# Nanobody variants against an ArsR-type protein

The target is a bacterial HTH arsR-type domain-containing protein.

Target sequence: MRFEDGMTPENAIKLLANPTRVAVLKWLKSPDEAFADYSQLYPFDQYGVCASLIQDKAGLSQPATSLCLKALHDAGLLEASKVGKWTYYRRREQAVCEMNEAIIRSLQQL

Starting nanobody sequence: EVQLVESGGGLVQPGGSLTLSCAASGFTVSSYDMAWYRQAPGKKRELVAGILTSGRTMYMDSVKGRFTISRDNAKNSVYLQMNSLRAEDTAVYYCARNEKSDDGFSFRILSWGQGTLVTVSS

Predicted starting complex, target first:
């Protein structure tokens, strides 16, 4: 099972115990729907969503948003793109799929 | 009380021109980032052009050099001059009032109008 770079199903479950991280993953699954009241110059489906929009929708401080996005990115679940000084995030769909399969398989052993 | 009323849409041949107008009431257009969006049938809404409170403008790549956004503060109105129209420009065009942004690229949309249809067809 691969989360690339050694993430275990147990670590994935710990990561997802944070409801904000789960919400961000859900929003980035369908960003045109989740961010329908927002826009950005660069298409969501090519670049992902600007961190500032994620911050506004989450209602979090900039540091809390940065920590949340960093946790998901370091886990290999998000891809980051920079345009100038701004960072855009989108889901790495294969990585999320593999994480989900690993968690399901792990839970089936209980 | 906030209203945005788009007008100026219609049927035009490829290579032709149209001017879209957006009359605003209930707010001052110079206090907000204003933008034109469009949505073609079966497609996602996309940002076409914006004019920031500073007067700085921005355009999606496919319309640069063909479209010009402008603002008339005395008439409390925003315009989109569309030249060299192509079939792919066919869409309903919406004027929107956006929250003033710090980065000039990302916007929270506060309100928009009913839209005006632009059809580019032979």

All structures and binding effects described here are computed rather than measured.

Mutant 1. The starting nanobody is the first parent. D103A trims Asp103 in its CDR3 loop, which rests against target Trp86. Taken alone, this mutant is predicted to bind less tightly than the parent. Its placement on the target is uncertain, but alanine may be too short to preserve the contact.

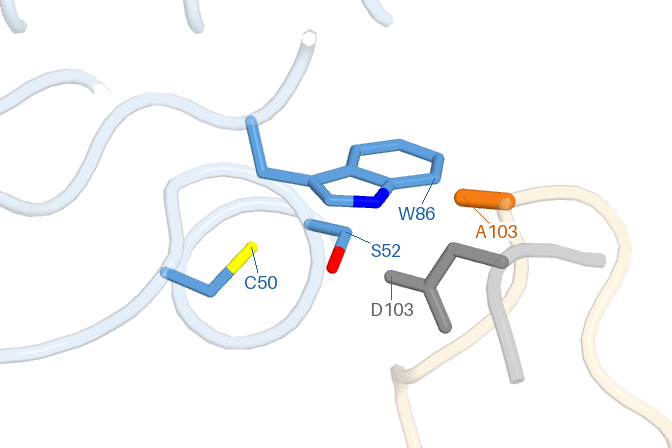
D103A, with the old side chain in gray, the new one in orange, and target Cys50, Ser52 and Trp86 in blue. These views use one predicted model apiece and draw its polar contacts as dashes; a bond that most other predictions lack is treated as absent in the text.

Mutant 2. R108W replaces CDR3 Arg108, which lies against target Tyr38. Predicted affinity worsens greatly. No reliable bound arrangement emerges, though a rigid indole may fit poorly where arginine can bend alongside the tyrosine ring.

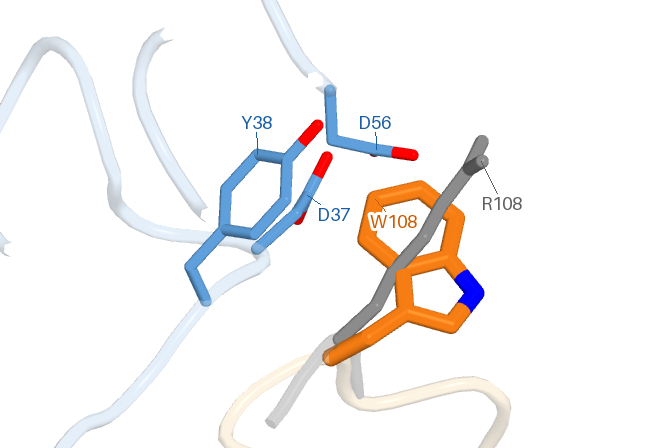
R108W overlaid on the parent's pose, with target Asp37, Tyr38 and Asp56.

Mutant 3. I109A shortens CDR3 Ile109, which contacts target Asp37 and Tyr38 and shares a backbone-to-backbone hydrogen bond with that aspartate. Modelled binding after the edit is far worse than the parent's. The new contacts are uncertain. Alanine retains the backbone groups, so the likely cause is lost side-chain packing.

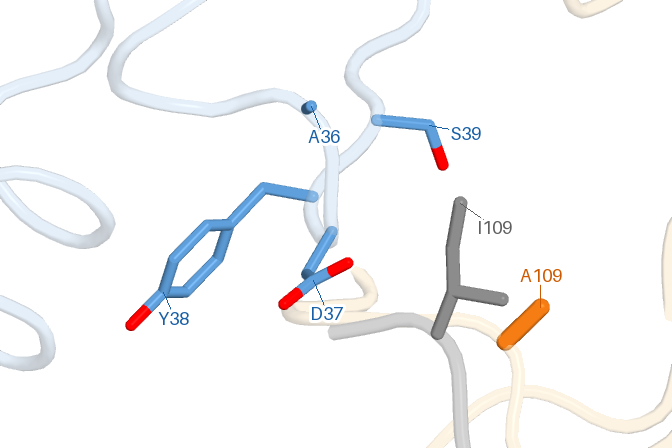
I109A beside target Ala36, Asp37, Tyr38 and Ser39.

Mutant 4. I109V removes just one carbon from the same isoleucine, next to target Asp37 and Tyr38. Swap in valine and the nanobody is expected to be a much weaker binder. It cannot be placed with confidence, but the alanine and valine results together suggest that the site needs isoleucine's full reach.

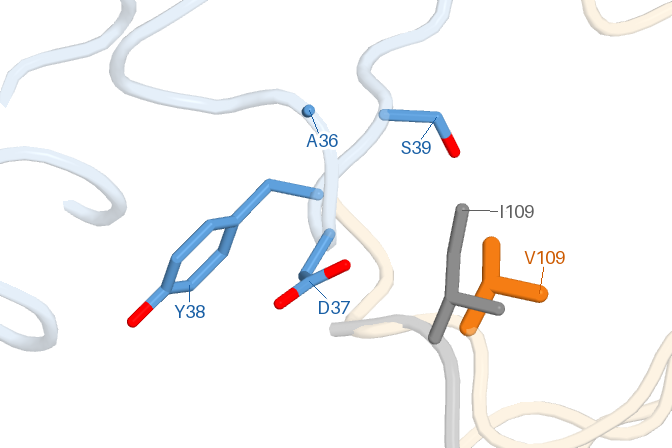
I109V beside target Ala36, Asp37, Tyr38 and Ser39.

Mutant 5. S106P changes CDR3 Ser106, which touches target Leu53. As a result, predicted affinity falls. The bound geometry is unresolved; proline restricts the backbone and may disturb the neighboring loop residues that hydrogen-bond to the target.

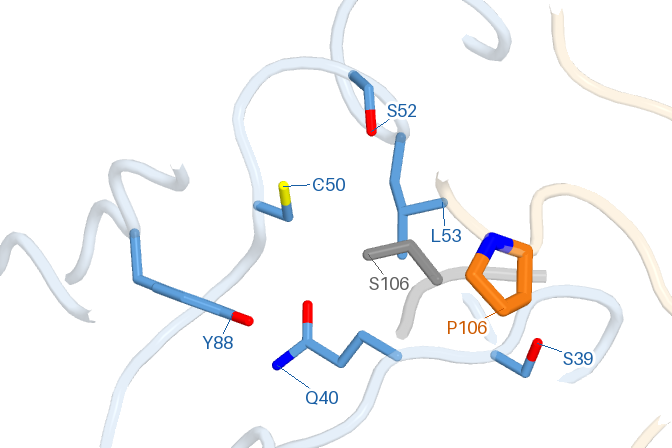
S106P with target residues including Gln40, Cys50, Ser52 and Leu53.

Mutant 6. R108Y puts tyrosine in place of the arginine that meets target Tyr38. This edit sharply weakens computed binding. No dependable model shows the new contacts, but a second aromatic replacement apparently cannot stand in for a flexible, positively charged chain.

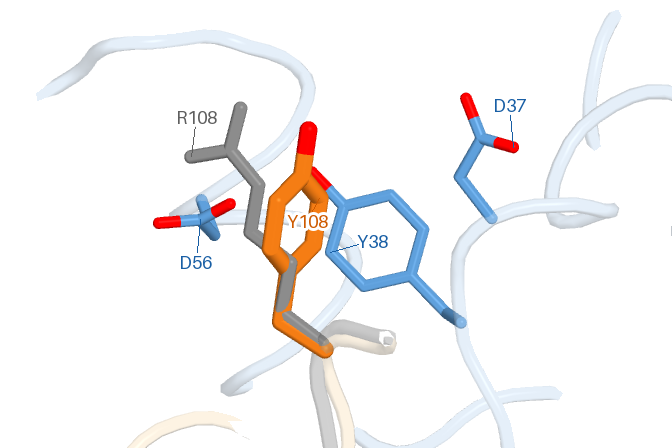
R108Y overlaid on the parent's pose, with target Asp37, Tyr38 and Asp56.

Mutant 7. N98A removes the amide of CDR3 Asn98, which only grazes target Ser39. On its own, the edit is predicted to loosen binding relative to the parent. The mutant's placement is unclear, and so faint a contact does not explain the loss. The asparagine might help shape the loop.

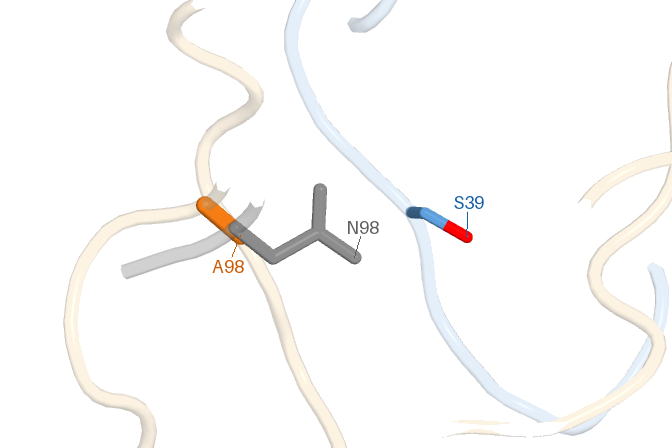
N98A near target Ser39.

Mutant 8. R108G removes the arginine side chain from beside target Tyr38 altogether. Computed affinity drops steeply, again without a trustworthy bound structure. Since glycine shares the fate of both aromatics, excess bulk alone is an unlikely explanation: arginine seems to supply something all three lack.

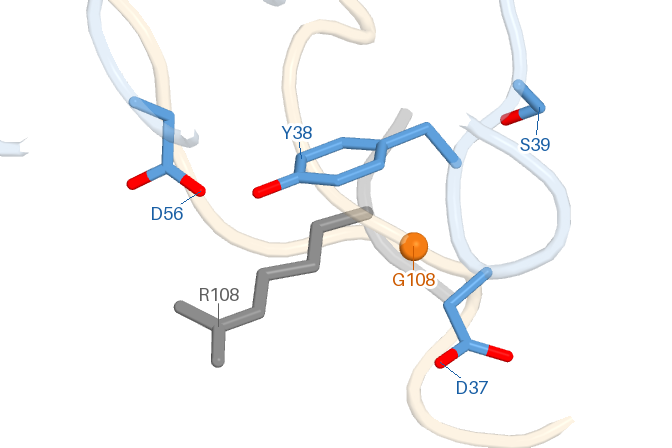
R108G with target Asp37, Tyr38, Ser39 and Asp56.

Mutant 9. D33A neutralizes CDR1 Asp33, which has no consistent contact with the target. Predicted binding after the edit is better than the parent's, and this mutant becomes the parent. Ala33 makes no lasting contact either, but the interface shifts elsewhere. Binder Met58 now meets target Leu41, and binder Asp102 touches and hydrogen-bonds to target Ser52, while binder Phe105 loses its packing against target Leu41 and Trp86. The benefit is probably indirect, perhaps because the loops settle differently without the charge.

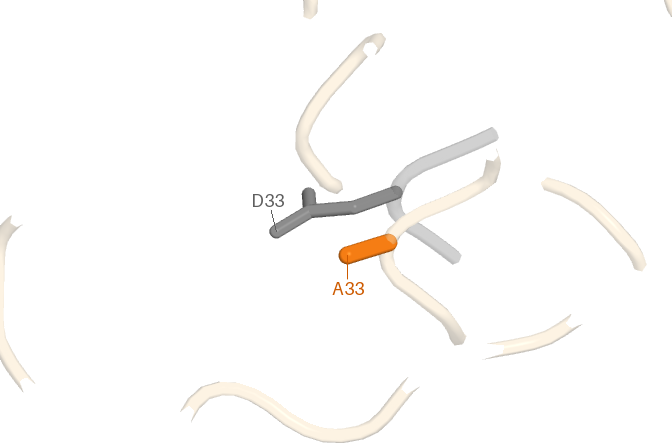
D33A, with no target residue near enough to be drawn.

Mutant 10. S101V replaces CDR3 Ser101, which sits against target Ser52. Swap in valine and the nanobody is predicted to be a far stronger binder, so the edit joins D33A in the parent. Val101 keeps that contact and also reaches target Leu53 and Asp56. Its branched, nonpolar side chain probably covers this helical surface more fully than serine can, with the leucine as a natural hydrophobic partner.

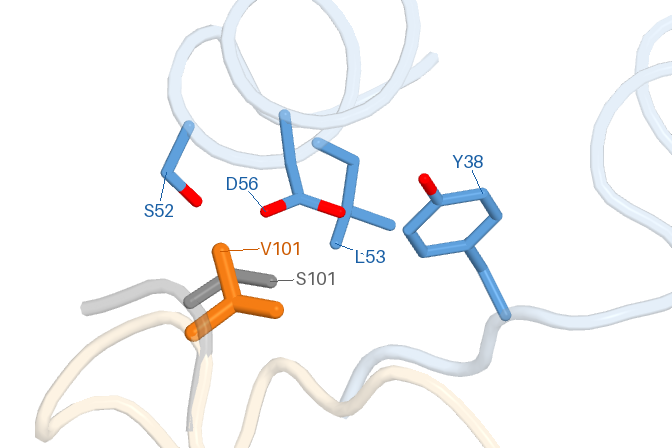
S101V with target Tyr38, Ser52, Leu53 and Asp56.

Mutant 11. M58G removes the side chain of CDR2 Met58, which leans on target Leu41. As a result, modelled affinity rises, and the parent becomes D33A/M58G/S101V. Gly58 hardly reaches the leucine, so the contacts do not account for the gain. Methionine may have fitted awkwardly there.

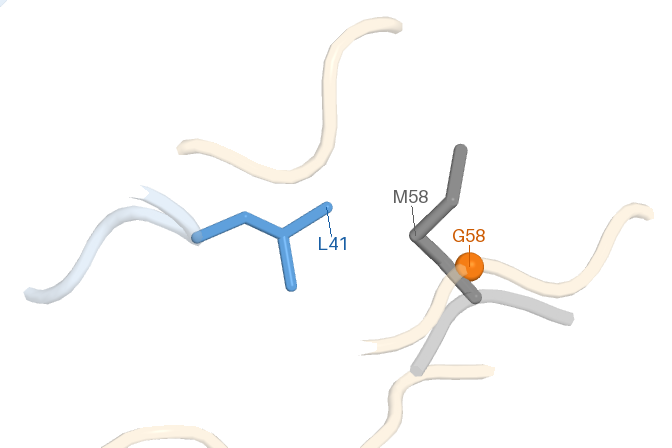
M58G near target Leu41.

Mutant 12. R108K alters binder Arg108, which in this parent both contacts target Tyr38 and forms a salt bridge with target Asp56. The edit leaves predicted binding about as it is, and the parent keeps arginine. Lys108 holds the tyrosine contact without the salt bridge, suggesting that the bridge is dispensable. A long, positively charged chain beside the aromatic ring may be what counts. That would fit the tryptophan, tyrosine and glycine results, although those come from an earlier parent.

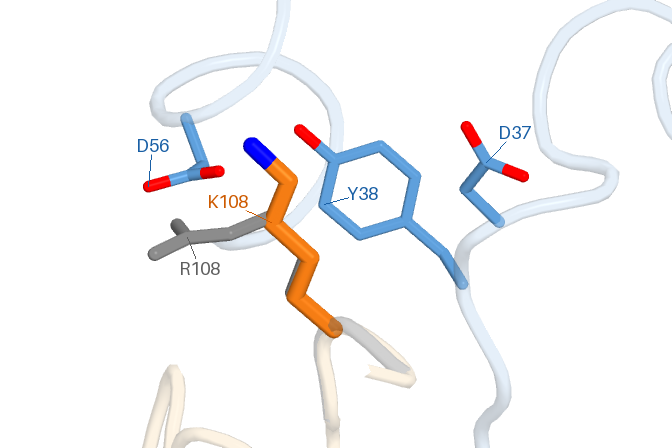
R108K with target Asp37, Tyr38 and Asp56.

Mutant 13. F107L replaces CDR3 Phe107, whose backbone hydrogen-bonds to that of target Ser39. Taken alone, this mutant is expected to bind about as tightly as the parent, and it is not carried forward. Leu107 makes the same bond. A main-chain interaction needs no aromatic ring, which probably explains the tolerance.

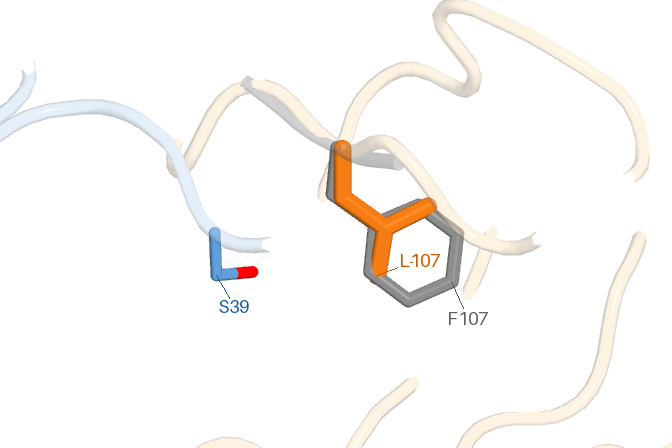
F107L near target Ser39.

Mutant 14. S106L enlarges the binder serine that adjoins target Leu53. Predicted affinity is roughly maintained, and the parent stands. Leu106 touches target Gln40, Cys50, Leu53 and Trp86. Hydrogen bonds also appear from binder Arg45 to the backbone of target Tyr38, and from binder Asp102 to target Trp86. The added contacts bring no clear benefit, perhaps because accommodating leucine has an offsetting cost.

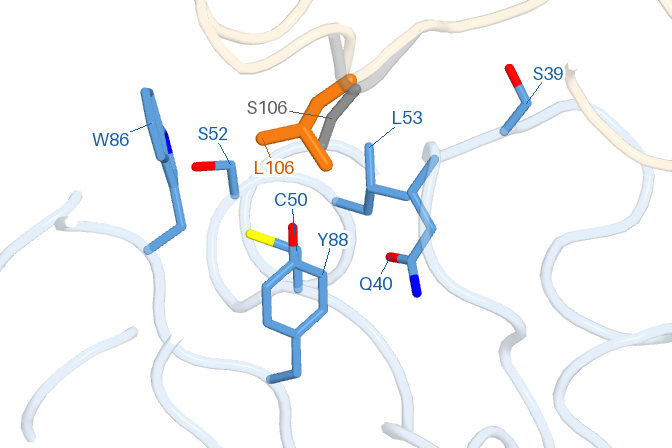
S106L with target residues including Gln40, Cys50, Leu53 and Trp86.

Mutant 15. G58E puts a side chain back at binder position 58, where glycine only brushes target Leu41. Computed binding is on par with that of the parent, which keeps glycine. Glu58 restores packing against the leucine. A long side chain is therefore tolerated, and size alone seems not to explain why methionine ranks lower.

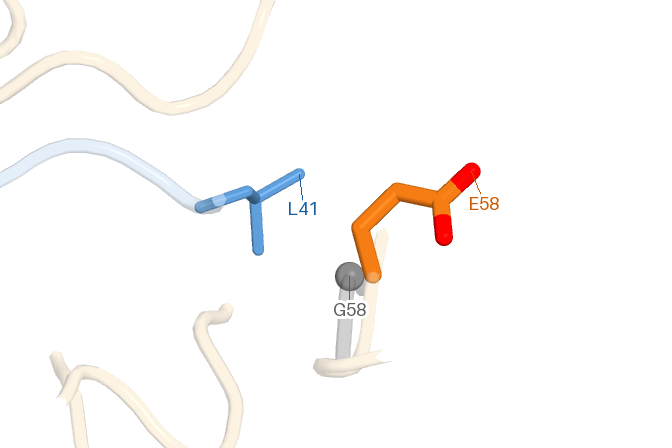
G58E near target Leu41.

Mutant 16. S106Y introduces an aromatic ring at binder Ser106, next to target Leu53. Swap in tyrosine and the nanobody ends up a much weaker binder in the prediction, so the parent is retained. Tyr106 contacts target Tyr38, Gln40, Ser52 and Leu53. Unlike leucine, it reaches target Tyr38 and Ser52, where it may crowd the CDR3 residues that already use those surfaces.

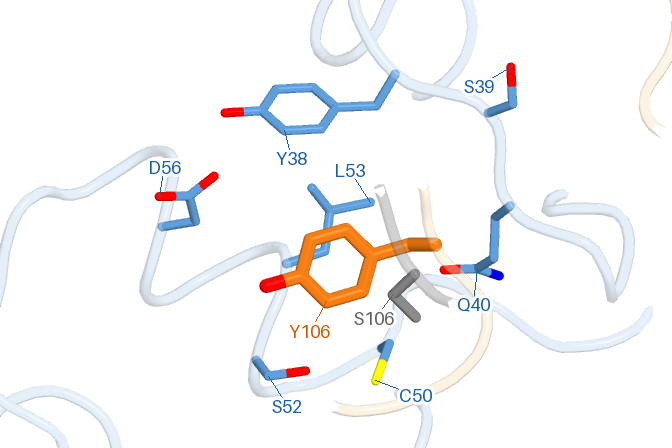
S106Y with target residues including Tyr38, Gln40, Ser52 and Leu53.

The highest-ranked design is D33A/M58G/S101V. It is predicted to bind far better than the starting nanobody, and its interface is modelled with confidence.

Final sequence: EVQLVESGGGLVQPGGSLTLSCAASGFTVSSYAMAWYRQAPGKKRELVAGILTSGRTGYMDSVKGRFTISRDNAKNSVYLQMNSLRAEDTAVYYCARNEKVDDGFSFRILSWGQGTLVTVSS

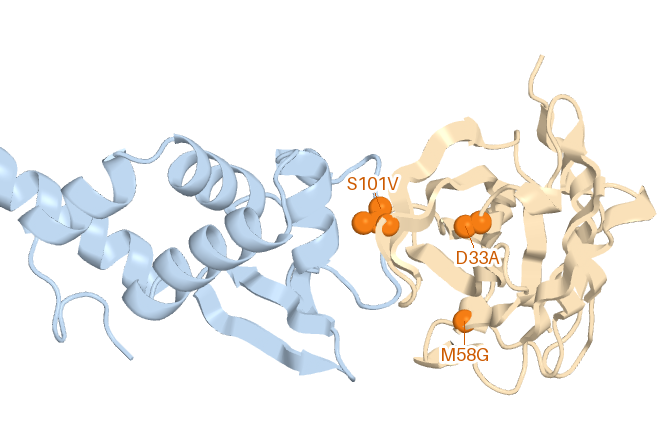
The whole final complex, with the target in pale blue, the binder in pale orange, and side chains that differ from the start as orange spheres.

Against this target, the predictions favor a CDR3 that pairs its backbone with the target's loop, through binder positions 107 and 109 opposite target Ser39 and Asp37. They prefer isoleucine at 109 and arginine or lysine at 108, both against target Tyr38, while 107 accepts phenylalanine or leucine. On the target helix carrying Ser52, Leu53 and Asp56, they favor nonpolar valine at binder position 101, with Asp102 hydrogen-bonding alongside and serine or leucine at 106.

The binder's framework also supplies modelled contacts, though no edit tests them. Its Tyr37 hydrogen-bonds to target Ser39, its Lys44 forms salt bridges with target Asp32 and Asp45, and its Leu47 meets target Gln40 and Leu41. CDR3 Phe105 again touches that leucine in the final design.

Elsewhere in the binder, the predictions favor alanine over aspartate at 33, and glycine or glutamate over methionine at 58. They argue against shortening Ile109, placing an aromatic residue or glycine at 108, putting proline or tyrosine at 106, and trimming Asn98 or Asp103 to alanine.